The target is an endonuclease/exonuclease/phosphatase domain-containing protein from Phytophthora.

Target sequence: MRYASLLATALTVAALDETLGASCHVTPLLKVMSFNLRTSIANDPCPSGCWEQRKWRTKQLVEKYQPDLIGTQEGAPDQIQFFQDQLLFASTGDCAGDCQWNERNSIFYKADRWELLETSTFALVLFIS

Starting minibinder: MQVAIATLRNKDGYTVTLTTTYDPKDKDKDKDKDKDKAIGGAASDGAGAEIYEAELRPDDPQWTPRRRRFLNV

This is the structural model for those sequences.
């Protein structure tokens, strides 16, 4: 009888779990964009290659896919500012090493949804001797 | 190679560490000499984006993201 009551209790818990399971079945997905911006300092010619035109296509792409986080490469300061002003991202990352061409890797996030806990930027030398 | 790393926590309590890297060897130093890029309209060939999707697992540091790719900006 005690085990029969425990089995009935387990069945009751399974019914409650079924209700809870229906409410929490969805696993959240993280969408991350990796985006090589092609630095504006390269001075690619307009209209197809210049940042003044490409930034609007960049904005359209980001708005289309709605990434949660964006990792970028080759960003110049004006490109980082564009993401902040026109796409309303917060950012972290800076140029590292000798800062040649004043380019940086950056990570963009929405500050109303994400809290930055730690950040680091560095240059890594991959070839020795 | 430049590296940026961030650890972020969303409002649901998920914590994610994202690393973005760039090897300068992939960049052509002759940026003023890329006339074919301007002529062919391929000046943005170095620009591009990839999207990765992953299930959020805040207590599992070894998840593997599923990759989706799109072309061109």
């Amino acid at each position: 009888m005690r085990y029969a009551s425990l089995l009935a209790t387990a069945l009751t818990v399974a019914a409650l779990d079924e209700t809870l399971g229906a409410s929490c079945h969805v696993t959240p997905l993280l969408k991350v964009m990796s985006f090589n911006l092609r630095t504006s300092i390269a001075n690619d010619p307009c209209p197809s290659g210049c940042w003044e035109q490409r930034k609007w296509r960049t904005k359209q792409l980001v708005e289309k896919y709605q990434p949660d986080l964006i990792g970028t490469q080759e960003g110049a300061p004006d490109q980082i500012q564009f993401f902040q002003d026109q796409l309303l991202f917060a950012s972290t990352g800076d140029c590292a090493g000798d800062c040649q061409w004043n380019e940086r890797n950056s990570i963009f996030y929405k500050a109303d949804r994400w809290e930055l806990l730690e950040t680091s930027t560095f240059a890594l030398v991959l070839f020795i001797s | 190679m430049q590296v940026a790393i961030a650890t972020l926590r969303n409002k649901d309590g998920y914590t994610v560490t994202l690393t973005t890297t760039y090897d300068p060897k992939d960049k052509d130093k002759d940026k003023d000499k890329d006339k074919d890029k301007a002529i062919g309209g391929a000046a943005s060939d170095g620009a591009g984006a990839e999207i990765y999707e992953a299930e959020l697992r805040p207590d599992d540091p070894q998840w593997t993201p599923r990759r989706r790719r799109f072309l061109n900006v």

All structures and changes in binding described here are computed, not measured.

## Mutant 1

N10L, L18I and Y22R replace binder residues that rest on the target: Asn10 on Trp114, Leu18 on Val32 and Ile107, and Tyr22 on Gln73 and Glu74, hydrogen bonding to the latter. The mutant scores below the starting design, which remains the working design.

In a shifted pose, Leu10 adds target Arg113, Ile18 trades Val32 for Leu11 and Val13, and Arg22 forms a salt bridge with Glu103 but loses the hydrogen bond. The new contacts apparently do not repay the lost ones.

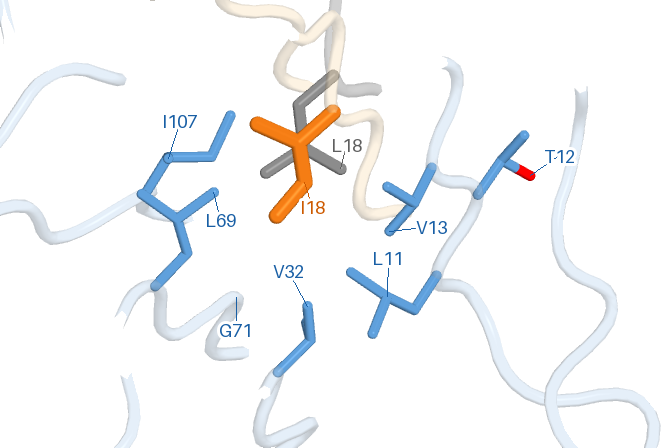
L18I near target Leu11, Val13, Val32 and Ile107, with the old side chain gray, the new one orange and target residues blue. Dashes in these pictures mark polar contacts in a single prediction; a bond that most other predictions lack is treated as absent in the text.

## Mutant 2

The edits are I5P, A43S and L56A. Binder Ile5 hydrogen bonds with target Thr119 and Ser120 and lies against Phe122. Ala43 has no stable contact, while Leu56 pairs with the backbone of target Pro28 and covers Pro28 and Leu30. Computed binding goes down sharply.

No reliable pose emerges. Proline lacks the backbone NH used in strand pairing and alanine offers little hydrophobic surface, so either could be responsible.

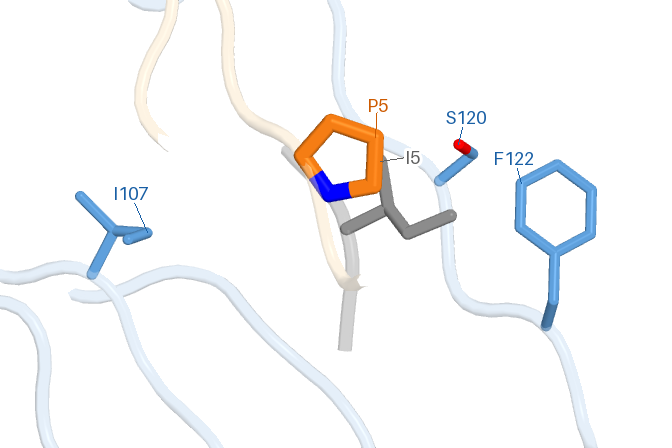
I5P beside target Ile107, Ser120 and Phe122.

## Mutant 3

G40V, G48S and Q62R come together. Of the old binder residues, only Gly48 holds the target, through a backbone bond with Asn36. Predicted affinity rises, and all three edits enter the working design.

The pose changes: Val40 meets target Ser34 and Gly71, Ser48 pairs with Pro28 and Leu30, and Arg62 stays unengaged. Replacing flexible glycines may steady the binder's strands, though no edit is isolated.

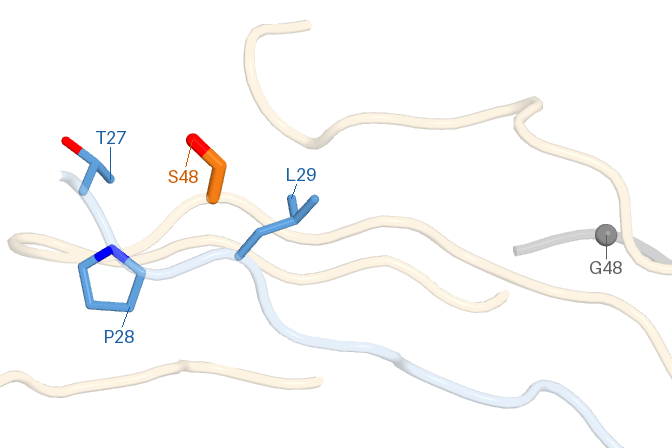
G48S near target Thr27, Pro28 and Leu29, with the old binder overlaid on the new pose.

## Mutant 4

A38L and F70T replace binder Ala38, which touches target Gln73, and Phe70, which by now has no lasting contact. The pair is predicted to be advantageous and is carried forward.

Leu38 reaches target Val32, while Thr70 makes no stable contact. As the pose moves, binder Ser48 pairs with target Asn36, and binder Val16 and Leu18 gain target Leu30 and Leu69, respectively. Better hydrophobic packing may explain the gain.

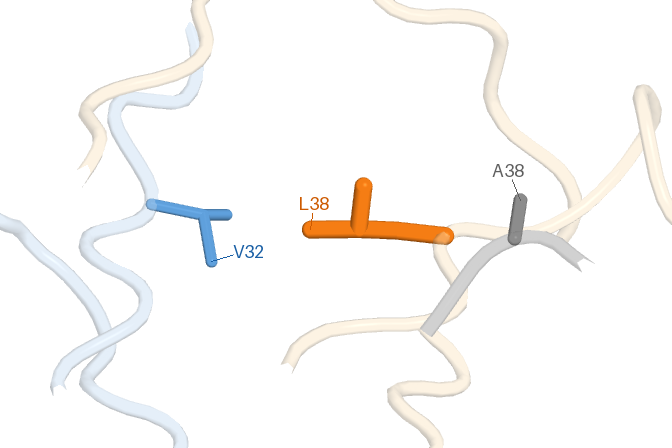
A38L beside target Val32, with the old binder overlaid on the new pose.

## Mutant 5

In the binder, T15S shortens a residue that grazes target Leu117, and A54M enlarges one paired with the backbone of target Leu30. The predicted effect is strongly negative.

Both contacts survive, but the pose shifts and binder Trp63 leaves target Leu30 and Val32. Methionine may crowd this hydrophobic patch.

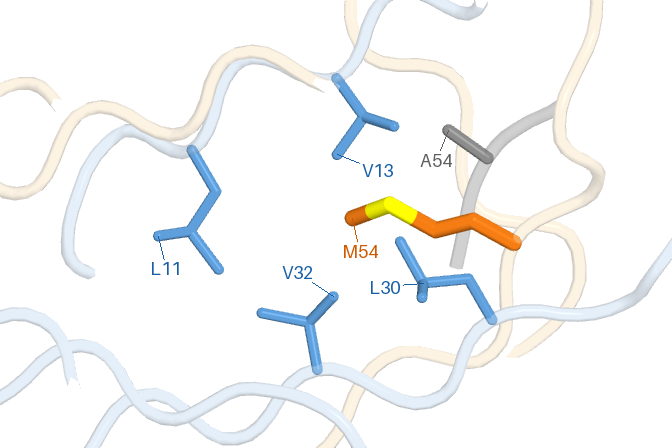
A54M near target Leu11, Val13, Leu30 and Val32.

## Mutant 6

K11R and R66K exchange basic residues. Binder Lys11 pairs with and leans on target Arg113, while Arg66 just brushes target Leu29. The edits are predicted to be tolerated, with no clear gain, so the working design stands.

Arg11 reproduces the lysine's contacts, probably because backbone pairing works with either side chain. Lys66 has no regular partner.

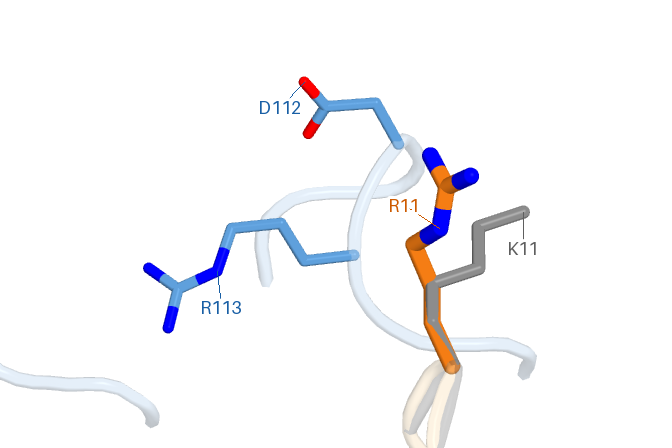
K11R beside target Asp112 and Arg113.

## Mutant 7

Next come A6Y and V73D. Binder Ala6 sits on target Ile107, and Val73 rests on target Phe35 and Leu61, with a backbone hydrogen bond to Arg57. Predicted affinity falls.

Tyr6 spreads onto target Thr92, Gly93, Leu116 and Thr119, but the pose shifts and binder Gln2 and Ile5 lose hydrogen bonds to target Asn105 and Thr119. Asp73 disengages. The ring may displace the first strand, and a charge probably suits the greasy Phe35 patch poorly.

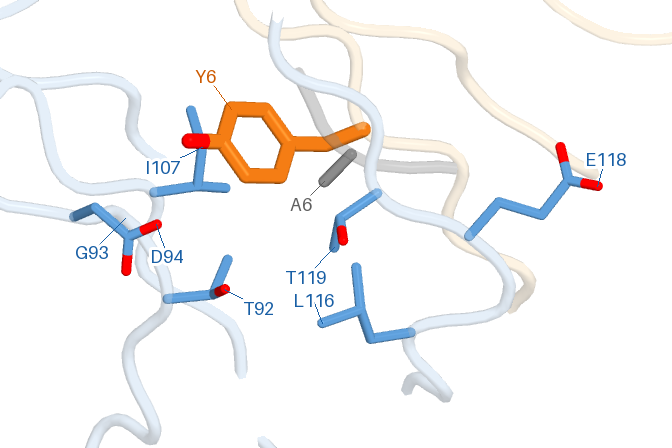
A6Y among target Thr92, Gly93, Ile107, Leu116 and Thr119.

## Mutant 8

Y14H replaces the binder ring lying on target Pro28, and S48G restores glycine where the backbone pairs with target Asn36. This mutant scores far below the working design.

His14 only skims target Trp114, Gly48 lets go, and binder Trp63 loses target Val32. Glycine made the Asn36 bond in the starting design, so serine is not essential to it, though it may help steady the strand. Losing the tyrosine's packing could matter as much.

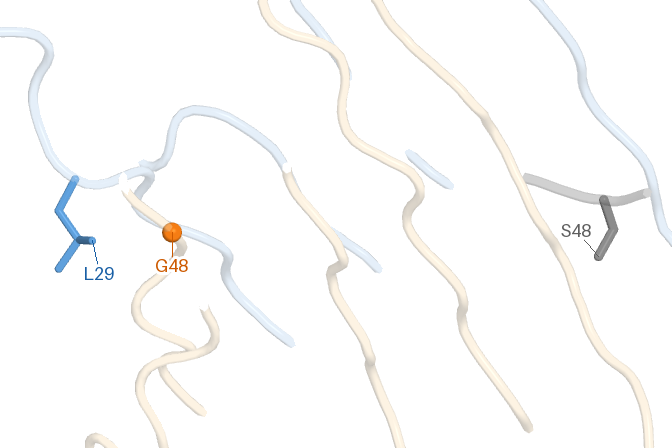
S48G near target Leu29, with the old binder overlaid on the new pose.

## Mutant 9

The edits are A49F, at a binder residue against target Phe35, and L71M, at one against target Leu61 and Tyr65. Together they are predicted to be severely damaging.

The pose shifts and neither new residue keeps a stable contact. Phenylalanine may be too bulky for the space alanine fills, but its effect cannot be separated from the methionine's.

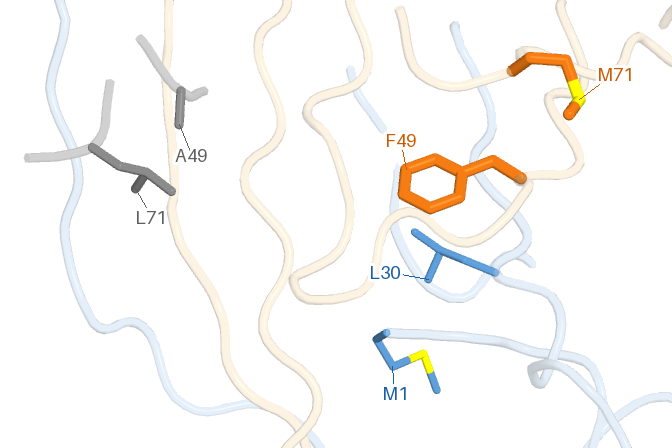
A49F and L71M with target Met1 and Leu30, the old binder overlaid on the new pose.

## Mutant 10

This mutant combines T15I, T20V and R66E. Binder Thr15 and Arg66 lightly touch target Leu117 and Leu29. Thr20 contacts target Gly71, Thr72, Gln73 and Asn105, bonding to the last through its backbone. Computed binding goes down.

Ile15 settles on target Leu117, Val20 trades Thr72 for Ile107, and Glu66 is unengaged. The pose also moves, pulling binder Ile51 off target Lys31 and Met33, and binder Leu56 off target Leu30. Those losses may outweigh the local gains.

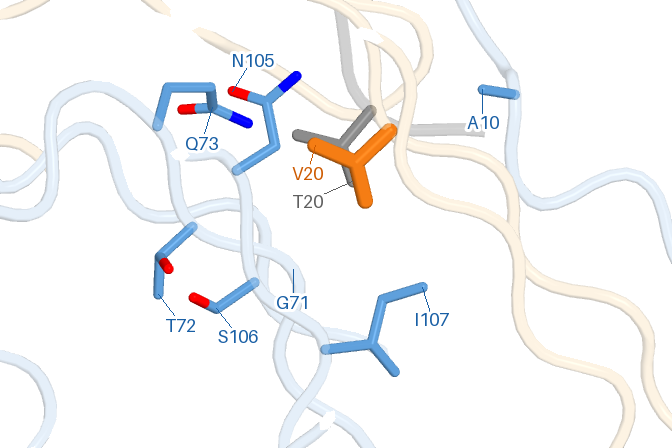
T20V among target Gly71, Thr72, Gln73, Asn105 and Ile107.

## Mutant 11

A4E and N72F alter binder Ala4, which lies against target Asn105, and Asn72, at the fringe of target Leu61. The predicted effect is negative.

Glu4 hydrogen bonds with target Gly93, Thr119 and Thr121, while Phe72 finds no partner. The contacts do not explain the decline, although burying a charge can cost more than its hydrogen bonds return.

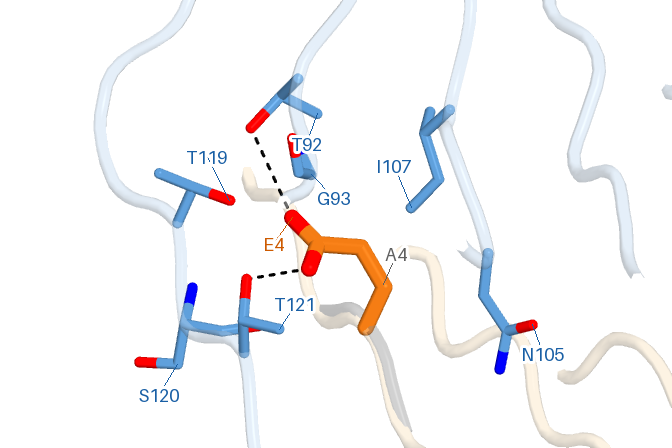
A4E among target Gly93, Asn105, Ile107, Thr119 and Thr121.

## Mutant 12

M1K and E55Q change binder Met1, which pairs with and covers target Leu124, and Glu55, which touches target Thr27. Predicted affinity falls steeply.

Lys1 keeps Leu124, but Gln55 turns up at target Asn36. Binder Ser48 and Glu50 abandon target Asn36 and Ser34 for Leu30. This rearrangement of the fourth strand is the likely cost, whichever edit triggers it.

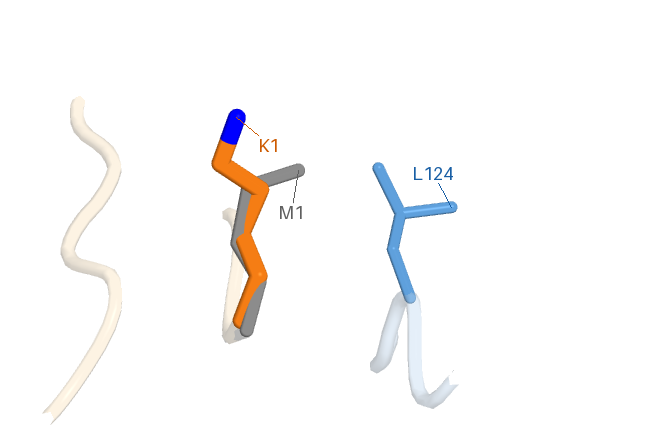
M1K beside target Leu124.

## Mutant 13

N10Y and A47E replace binder Asn10, on target Trp114, and Ala47, loosely near target Asn36, Leu37, Arg38 and Arg54. The mutant scores far below the working design.

Tyr10 adds target Pro28, but Glu47 forms no salt bridge with either arginine and merely grazes target Ser48. In the shifted pose, the binder's own Ser48 loses its bond to target Asn36, which may account for the drop.

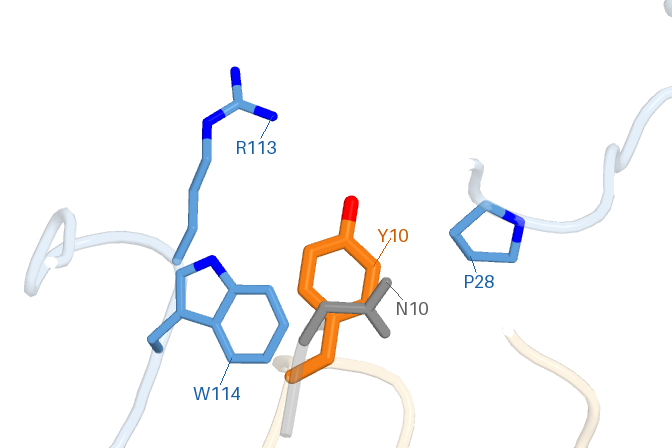
N10Y near target Pro28, Arg113 and Trp114.

## Mutant 14

I5V trims the binder side chain on target Phe122, and R66D reverses a charge at the edge of target Leu29. The combination is predicted to be damaging.

Val5 keeps its backbone bonds to target Thr119 and Ser120 but no longer reaches Phe122, and Asp66 has no stable contact. The lost packing is a plausible cause, though the acid may contribute, since mutant 10 also declines with one at this position.

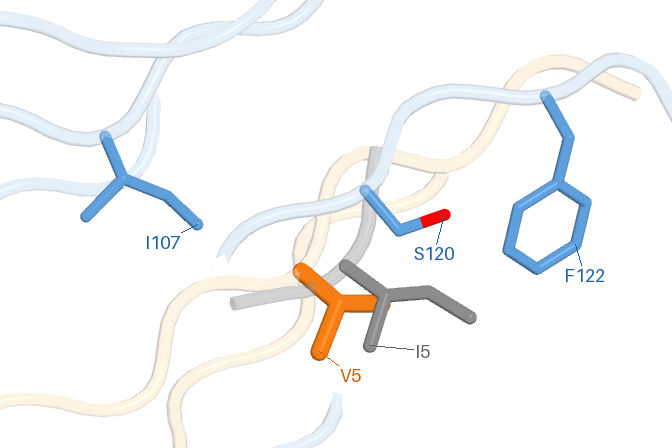
I5V beside target Ile107, Ser120 and Phe122.

## Mutant 15

L18I and V40I each introduce isoleucine. Binder Leu18 contacts target Val32, Leu69 and Ile107, while Val40 has no steady partner in the working design. Computed binding goes down.

Ile40 picks up target Val32 and Ser34, but Ile18 loses Val32, as in mutant 1. Leucine's shape seems to fit better, although L18I is never tried alone.

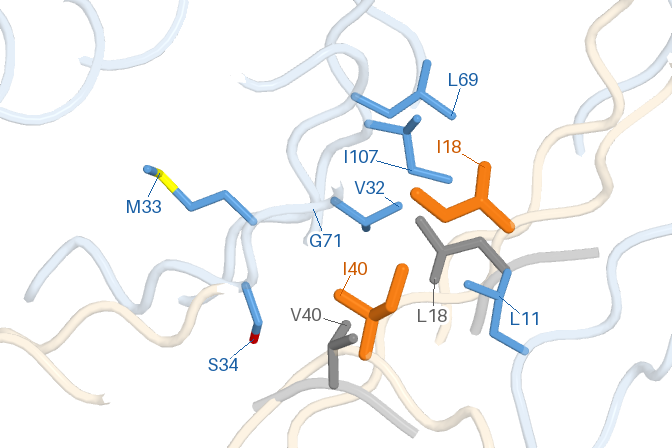
L18I and V40I near target Val32, Ser34, Leu69 and Ile107.

## Mutant 16

D60N and R66K fall in a binder loop, where Asp60 has no stable contact and Arg66 brushes target Leu29. Predicted affinity rises, and this becomes the working design.

Neither new residue holds the target. Binder Ala42 gains target Asn36 and Gln73 while binder Trp63 loses target Leu30, so the effect is probably indirect. R66K brings no clear change alongside K11R in mutant 6, which hints at D60N without proving it.

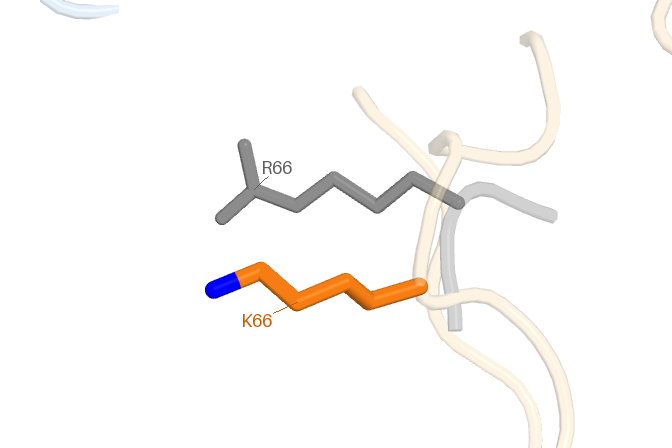
R66K, with the old binder overlaid on the new pose and no target residue close enough to draw.

## The final design

Mutant 16 is the best overall, carrying A38L, G40V, G48S, D60N, Q62R, R66K and F70T. It scores far above the start, and its interface is predicted with confidence.

Final sequence: MQVAIATLRNKDGYTVTLTTTYDPKDKDKDKDKDKDKLIVGAASDGASAEIYEAELRPDNPRWTPKRRRTLNV

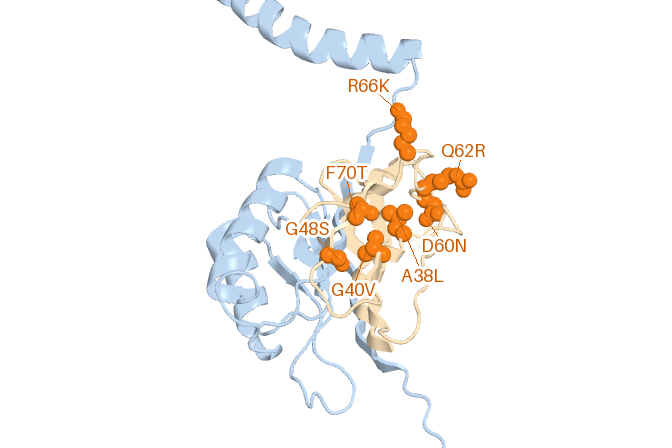
The final complex, with the target pale blue, the binder pale orange and side chains that differ from the start as orange spheres.

## What this target wants

The predictions favor a binder that pairs backbones with two stretches of the target: binder residues 1–11 along target Arg113 to Leu124, and binder residues 48–56 along target Pro28 to Asn36.

They also favor well-fitted hydrophobic side chains: binder Ile5 on target Phe122, and binder Leu8, Val16 and Leu18 over the surface formed by target Leu30, Val32, Leu69, Ile107 and Trp114. Binder Tyr14 and Leu56 cover target Pro28, and binder Leu71 and Val73 cover target Tyr65 and Phe35. Polar anchors come from binder Arg9, salt-bridged to target Glu115, and binder Thr20 and Tyr22, hydrogen bonded to target Gln73 and Glu74.

Because edits always come in groups, preferences at single positions are tentative. The predictions lean toward small residues at binder positions 4, 6, 49 and 54, valine and serine over glycine at 40 and 48, and a basic residue at 66. They argue against proline in the first strand, isoleucine at 18, a charge at 73, and added side-chain contacts that come at the expense of strand pairing.